Interviewer: The target is a DUF2771 family protein from Sciscionella: MRRYLLPVILGSLLLLTACSAPKPGVSAFTDGDSVRMEPLQYCDVQGTNCTQNGNAAGRLEAVPGKPVQISVDGEISDAPWRVEYRMLDDAGNLSAACSPLYLPGQQFSYTVRPPQGQRLQLINVYQLGGRVTVGPRGVEFGVRGTWTALTAPGAQLPKPGEALCPNVSS

The starting nanobody, numbered sequentially like the target, is: QVQLVESGGGLVRPGGSLRLSCAASGSIFGFLLMGWYRQAPGKQRELVARIIFNGITNYADSVKGRFTISRDNAKNAVYLQMNSLKPEDTAVYYCNALGVKGELEEYWGQGTQVTVSS

The predicted pose of the binder on its target:
């Protein structure tokens, strides 16, 4: 018995140490339901060498009148980050809103509260990277990571390069 | 209201050293980017060095290996160690920073003179 337990414990520890570090995640919670999301895209700290996972979007049906709480892993909040969310009105017009840009260590969550009459469609979280460009409109930071929650039936993933919030280069 | 205040400029002979300091006054959580620009008489303002929130630095080619930028996030301060100074380094040096106060805002100091002369 002791001989078999020792190899099993050592094997389990080796499996834990042999795994690559998981990518940081975002959790969304509303009305008693939750989802954890891996990134659709995640890059090195420079925002250049990227991996993509088109199947990583979470699904979490938003309930009218209920907020959606977004929580980011600490590794996401080690860089600037913000939330973008998109909504439809009763006429089918699409609109978007943005959280403030959070500085590293400033906070770890954001509560999405759609205005009355707006139906939440999707929520994007952007983490900024270390790639800095200077242009006529000032300094912009490249995106290191994106996380998406689809919050309505028929909601579609954002198109590549479709970030709508200021100071985000996708 | 946030203000950037530079110090450490002056007159130095070629080959000498100076250390520039810039500190922010006012209430702000912190800066995404801090750095130094310089402007010589008759020339456009140019980037000298910058340091971003994760410690990544950028230097103008003309100062690489001679200048070192660093920051102190607790003090909202940025420093430029300037070694092996040359006459062509003579300029007014401006502190520059990007912070967030609701939205991203850019701040500039009033400048400090650096003169490298025999």
């Amino acid at each position: 018995m002791r001989r078999y337990l020792l190899p099993v414990i050592l094997g389990s520890l080796l499996l834990l140490t042999a795994c690559s570090a998981p990518k940081p995640g975002v959790s969304a919670f509303t009305d008693g339901d939750s989802v954890r999301m891996e990134p659709l895209q995640y890059c090195d700290v420079q925002g250049t060498n990227c991996t993509q996972n088109g199947n990583a979007a979470g699904r979490l049906e938003a309930v009218p009148g209920k907020p959606v709480q977004i929580s980011v892993d600490g590794e996401i909040s080690d860089a600037p980050w913000r939330v973008e969310y998109r909504m439809l009105d009763d006429a089918g017009n699409l609109s978007a809103a943005c959280s403030p840009l959070y500085l590293p260590g400033q906070q770890f969550s954001y509560t999405v509260r759609p205005p009355q009459g707006q139906r939440l469609q999707l929520i994007n979280v952007y983490q900024l990277g270390g790639r800095v460009t200077v242009g006529p409109r000032g300094v912009e930071f490249g995106v290191r990571g994106t996380w998406t929650a689809l919050t309505a039936p028929g909601a579609q993933l954002p198109k590549p390069g479709e970030a709508l919030c200021p100071n985000v280069s996708s | 209201q946030v203000q950037l205040v530079e110090s450490g400029g002056g007159l130095v002979r070629p080959g000498g050293s100076l250390r520039l300091s810039c500190a922010a006054s006012g209430s702000i959580f912190g800066f995404l980017l801090m750095g130094w620009y310089r402007q010589a008489p008759g020339k456009q303002r140019e980037l000298v060095a910058r340091i971003i929130f994760n410690g990544i630095t950028n230097y103008a080619d003309s100062v690489k290996g001679r200048f070192t930028i660093s920051r102190d996030n607790a003090k909202n301060a940025v420093y430029l160690q300037m070694n092996s100074l040359k006459p062509e380094d003579t300029a007014v040096y401006y502190c520059n920073a990007l912070g967030v106060k609701g939205e991203l805002e850019e701040y500039w100091g009033q400048g400090t003179q650096v003169t490298v002369s025999s």

Designer: Every structure and outcome here is a computer prediction, with no experiment to confirm it.

Interviewer: What happens with Gly30Tyr and Glu103Gln in the binder?

Designer: The mutant underperforms the starting design in silico. Gly30 in CDR1 originally grazes target Leu103, and Glu103 in CDR3 grazes target Arg82. Added bulk or lost charge could be responsible, but the mutant has no reliable pose to inspect.

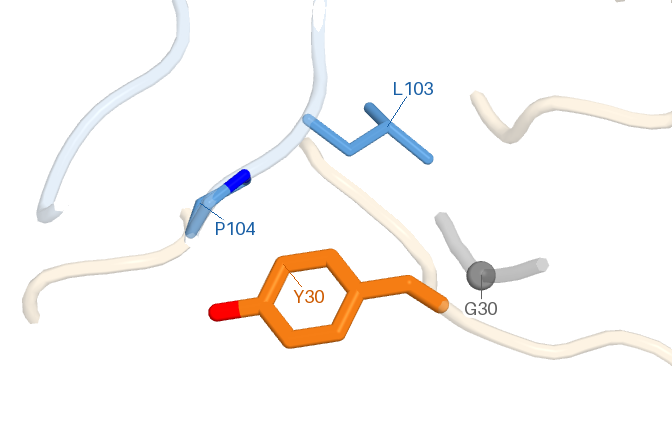
Gly30Tyr is shown with the old residue in gray, the new in orange, and target Leu103 and Pro104 in blue. Each close-up shows one of several predicted models, with close polar atoms joined by dashes; some don't hold up in repeat predictions, and the text doesn't count them.

Interviewer: And Phe29Ser with Leu104Arg?

Designer: This pair also underperforms. In the current lead, Phe29 rests against target Leu103 and Gln106, and Leu104 against target Asn167. Making both polar may sacrifice that packing, though their new placement is uncertain.

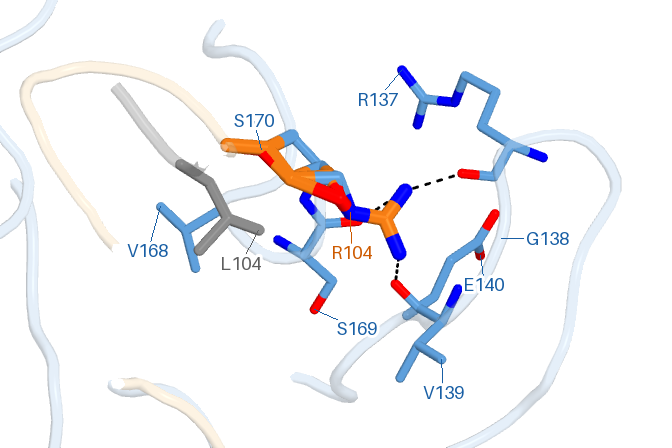
Leu104Arg appears with target Arg137, Val139, Glu140 and Val168.

Interviewer: What about Phe53Tyr, Gly99Asp and Lys101Thr?

Designer: They underperform by a wide margin, with no dependable pose. Phe53 in CDR2 normally sits against target Ala79, Pro80, Pro104 and Phe141, while the two CDR3 residues make no lasting contact. Replacing glycine could still reshape the loop, so tyrosine cannot be singled out.

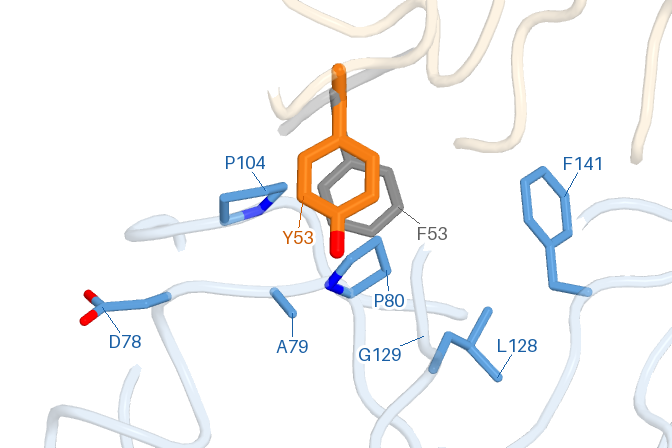
Phe53Tyr is drawn with target Ala79, Pro80, Pro104 and Phe141.

Interviewer: How do Ile52Tyr, Phe53Leu and Leu98Glu fare?

Designer: The mutant underperforms heavily and cannot be placed reliably. It enlarges Ile52, which skims target Gly130 and Val132, removes the Phe53 ring, and puts a charge where Leu98 meets target Val139. Any of these could disturb a largely nonpolar fit.

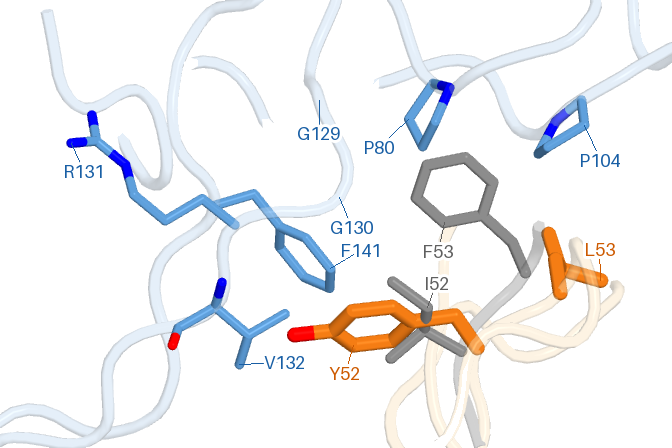
Phe53Leu and Ile52Tyr are overlaid on the earlier pose, with target Pro80, Val132 and Phe141.

Interviewer: What do Leu32Val, Gly102Lys and Leu104Ala do?

Designer: They greatly underperform, leaving the pose unresolved. Leu32 reaches target Pro80, Leu103 and Phe141, so shortening it along with Leu104 may leave gaps. Lysine also adds bulk where Gly102 brushes target Pro100.

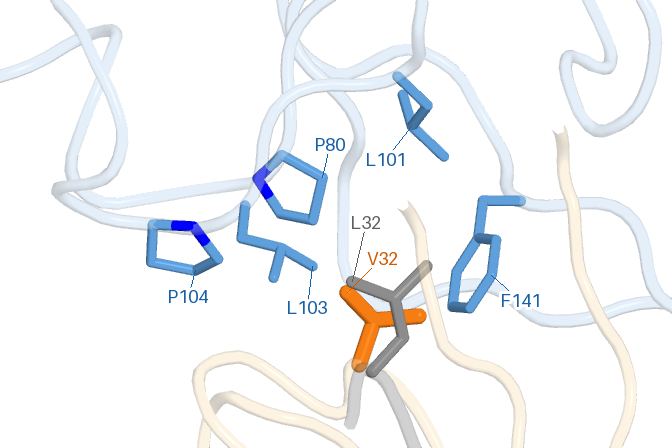
Leu32Val is shown with target Pro80, Leu103 and Phe141.

Interviewer: And Phe29Leu, Gly30Val and Leu32Ile?

Designer: They roughly match the current lead and are not kept. Leu29 loses steady contact, Val30 picks up target Leu103, and Ile32 retains target Pro80 and Phe141. Binder Leu33 gains target Val132, and Gly102 forms a backbone hydrogen bond with target Leu101, but Phe53 loses target Pro104. The gains and losses seem to cancel.

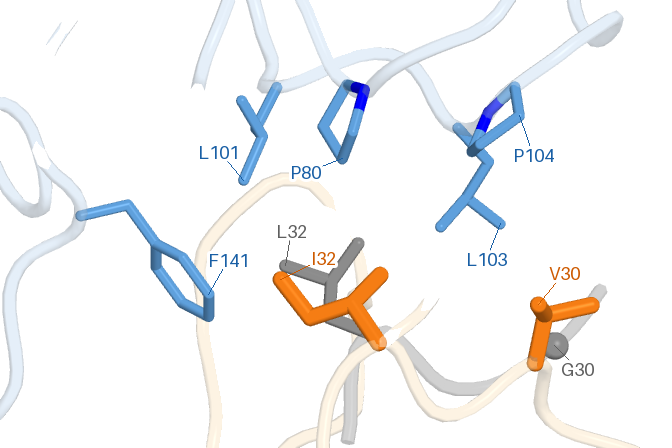
Leu32Ile and Gly30Val appear with target Pro80, Leu103 and Phe141.

Interviewer: What comes of Arg50Leu, Phe53Asn and Val100Met?

Designer: This mutant underperforms severely, without a trustworthy pose. Beforehand, Arg50 only skims target Val132 and Val134, and Val100 leans on target Leu103. Small, polar asparagine probably replaces the Phe53 ring poorly, although its effect is not isolated.

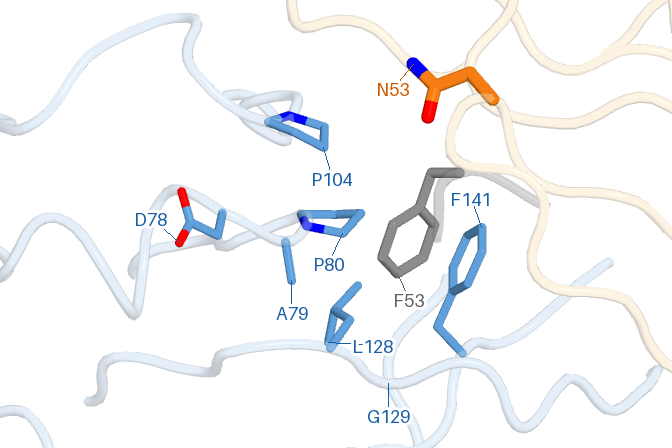
Phe53Asn is drawn with target Pro80, Pro104 and Phe141.

Interviewer: How about Gly30Arg, Leu33Val and Leu98Thr?

Designer: They underperform. Arginine brings charge near target Leu103, while binder Leu33 and Leu98 both shrink beside target Val139. Poorer nonpolar coverage is plausible, but the new contacts are uncertain.

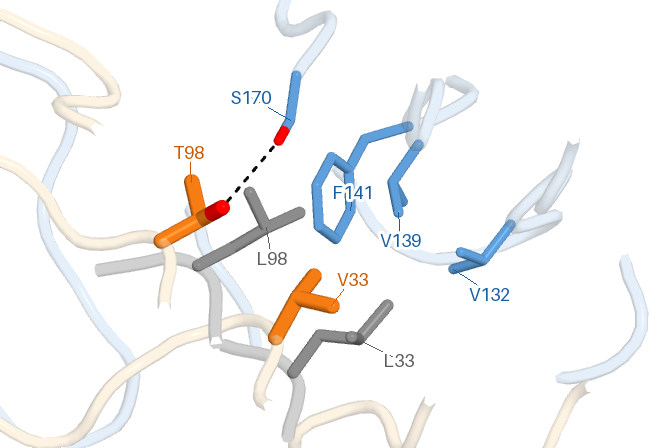
Leu33Val and Leu98Thr are shown with target Val132, Val139 and Phe141.

Interviewer: And Phe29Gly, Leu33Tyr and Phe53Tyr?

Designer: That combination underperforms too, with no settled pose. Glycine removes the ring lying against target Leu103 and Gln106, and Tyr33 may crowd a spot where leucine just reaches target Val132 and Val139. The role of Tyr53 stays unclear.

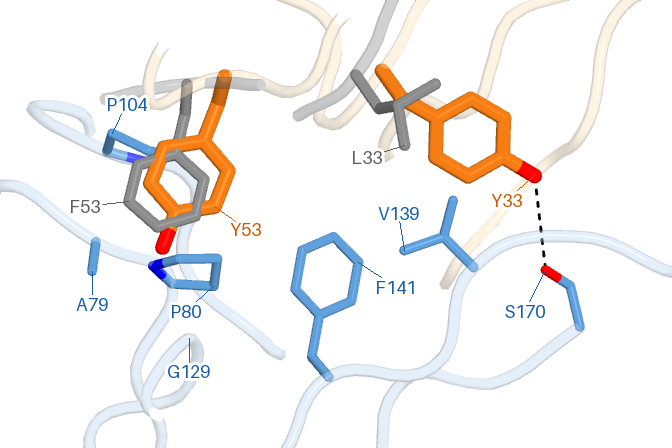
Phe53Tyr and Leu33Tyr appear with target Pro80, Val139 and Phe141.

Interviewer: What about Ile56Arg, Gly99Phe and Glu105Lys?

Designer: The mutant underperforms. Ile56 only brushes target Gln46, the other two have no steady partner, and the new pose is unreliable, so contacts do not explain this result.

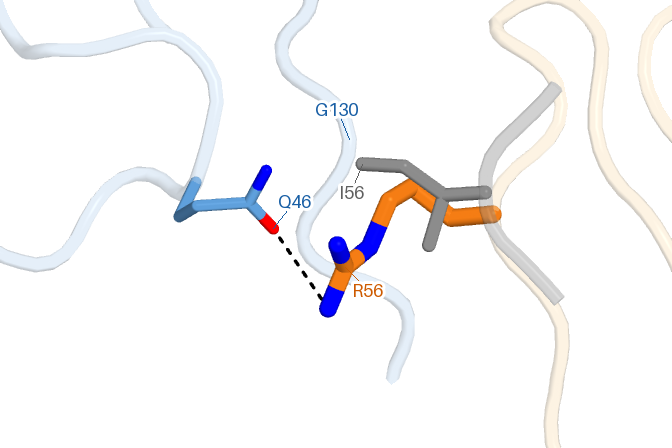
Ile56Arg is drawn with target Gln46 and Gly130.

Interviewer: How do Leu33Val, Asn58Tyr and Gly102Val fare?

Designer: They outperform the starting design in silico, making this the current lead. Where Asn58 in CDR2 has no steady partner, tyrosine lies along target Val134, Gly135 and Pro136. Val33 settles against target Val139 and Phe141, while Val102 still only grazes target Pro100. Framework Leu47 gains target Pro136, and Leu104 shifts from target Asn167 to Val168. Broader nonpolar packing probably helps, though the substitutions share the credit.

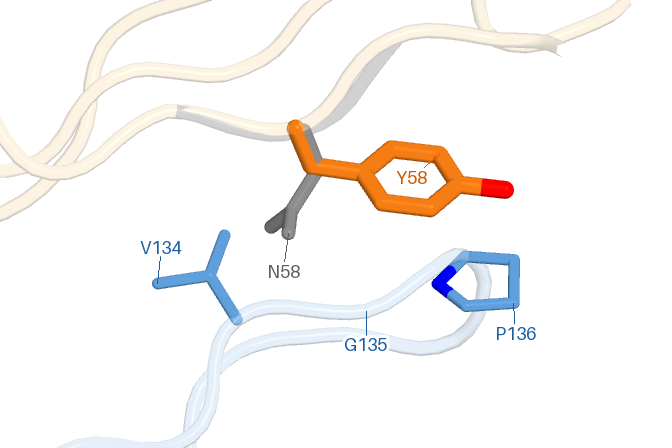
Asn58Tyr is shown with target Val134, Gly135 and Pro136, the old binder overlaid on the new pose.

Interviewer: On that background, what do Phe29His, Arg50Gly and Leu104Gly do?

Designer: They underperform sharply, with no credible pose. In the current lead, Arg50 lies against target Val134, Gly138 and Val139 and hydrogen-bonds to the Gly135 backbone, while Leu104 meets target Leu101 and Val168. Glycines presumably forfeit those contacts, and histidine adds polarity beside target Leu103.

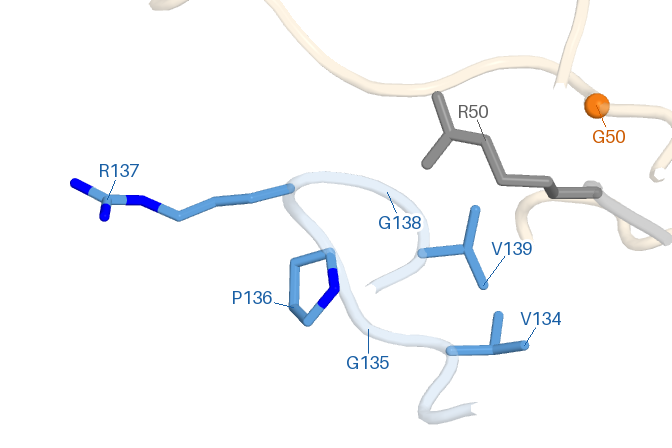
Arg50Gly appears with target Val134, Gly135, Gly138 and Val139.

Interviewer: And Phe29Leu, Phe53Leu and Glu103Gln?

Designer: These also underperform by far, and the pose is uncertain. Binder Glu103 has a salt bridge to target Arg82, which neutral glutamine cannot keep. Losing the rings against target Leu103 and around target Pro80 and Phe141 may add to the cost.

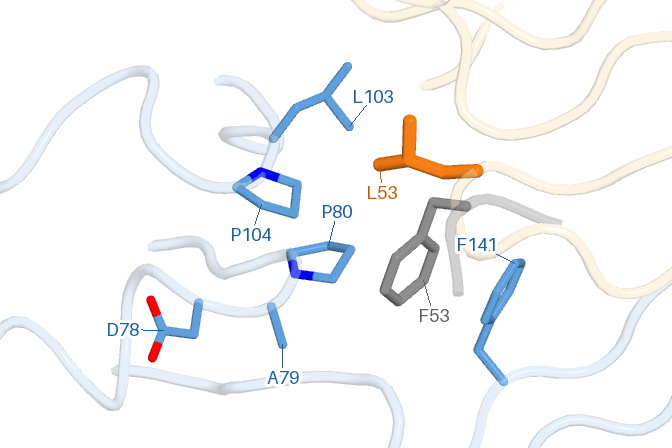
Phe53Leu is drawn with target Ala79, Pro80, Pro104 and Phe141.

Interviewer: What happens with Glu103Asp and Leu104Phe?

Designer: The pair underperforms. The shorter aspartate loses the salt bridge to target Arg82 and merely skims Pro166. Phe104 keeps target Leu101 and Val168 and adds Asn167, but CDR1 gives up contacts with target Gly105, Pro80 and Phe141.

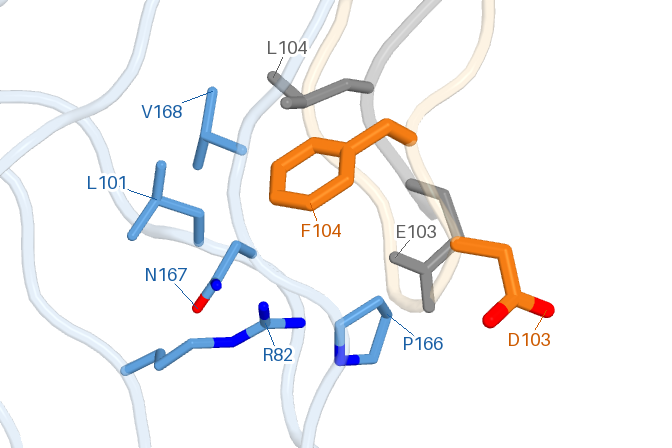
Leu104Phe and Glu103Asp are shown with target Arg82, Leu101 and Val168.

Interviewer: And Val100Thr with Leu104Phe?

Designer: This mutant outperforms the current lead and replaces it. Thr100 keeps valine's contact with target Leu103 and adds packing and a backbone-to-backbone hydrogen bond with target Leu101. Phe104 extends beyond target Leu101 and Val168 to Arg82 and Asn167. Binder Phe29 trades its packing for a backbone hydrogen bond to target Gln106. Since the previous mutant also has Phe104, the accompanying substitution appears to decide the outcome.

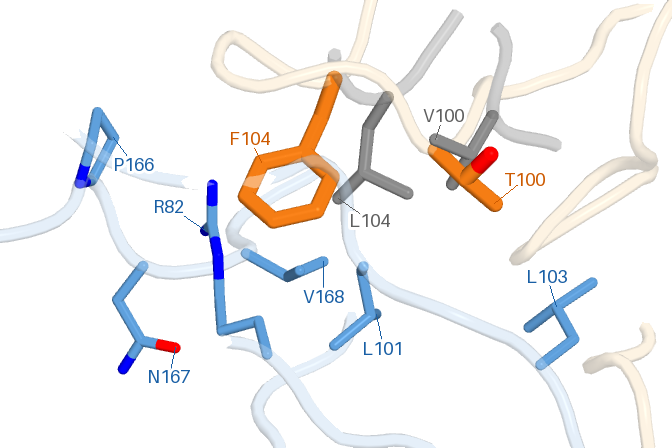
Leu104Phe and Val100Thr appear with target Arg82, Leu101, Leu103 and Val168.

Interviewer: How about Phe29Arg, Arg50Val and Phe53Tyr?

Designer: They outperform the current lead by a wide margin in silico, and all are kept. Arg29 loses the bond to target Gln106 and only grazes Leu103. Val50 gives up arginine's hydrogen bonds but stays against target Val139, and Tyr53 keeps the ring's partners, target Pro80, Leu103, Pro104 and Phe141.

Binder Val33 shifts from target Val139 to Phe141, and Leu47 gains target Val134 and a backbone hydrogen bond with target Pro136. A smaller residue at binder position 50 may let the framework approach, but no mutant isolates that effect.

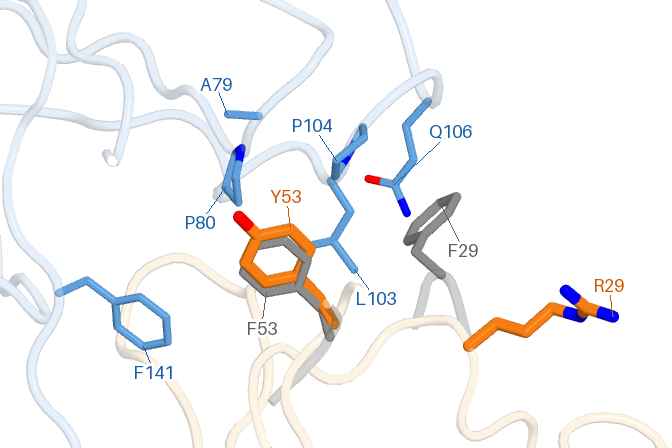
Phe53Tyr and Phe29Arg are drawn with target Pro80, Leu103, Gln106 and Phe141.

Interviewer: Which design is best overall?

Designer: The one carrying Phe29Arg, Leu33Val, Arg50Val, Phe53Tyr, Asn58Tyr, Val100Thr, Gly102Val and Leu104Phe. It far outperforms the start in silico, with a confidently predicted interface: QVQLVESGGGLVRPGGSLRLSCAASGSIRGFLVMGWYRQAPGKQRELVAVIIYNGITYYADSVKGRFTISRDNAKNAVYLQMNSLKPEDTAVYYCNALGTKVEFEEYWGQGTQVTVSS

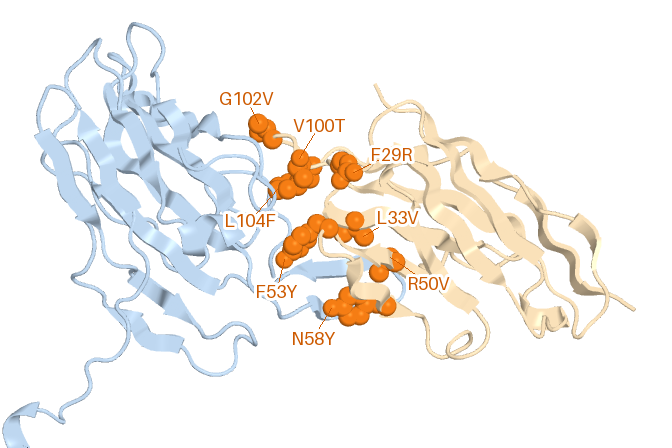
The whole complex shows the target in pale blue and the binder in pale orange, with substituted side chains as orange spheres.

Interviewer: What does this target want from a binder?

Designer: The predictions favor broad nonpolar packing supported by backbone hydrogen bonds. Three binder aromatics spread across the site: Tyr53 on target Pro80, Leu103, Pro104 and Phe141, Tyr58 on target Val132 and Val134, and Phe104 on target Arg82, Leu101 and Pro166 through Val168. Aliphatic side chains at binder positions 32, 33 and 52 gather around target Phe141, while Val50 covers target Val139. Binder Leu47, Thr100 and Val102 supply backbone hydrogen bonds to target Pro136, Leu101 and Arg82, respectively.

The predictions disfavor mutants that lose the ring at binder position 53, put glycine at 50, shrink or charge 104, make 98 polar, or replace Gly99 or Glu103. Those warnings are tentative because the substitutions come in groups: Leu33Val, Phe53Tyr and Leu104Phe each appear in underperforming mutants as well as in the best design.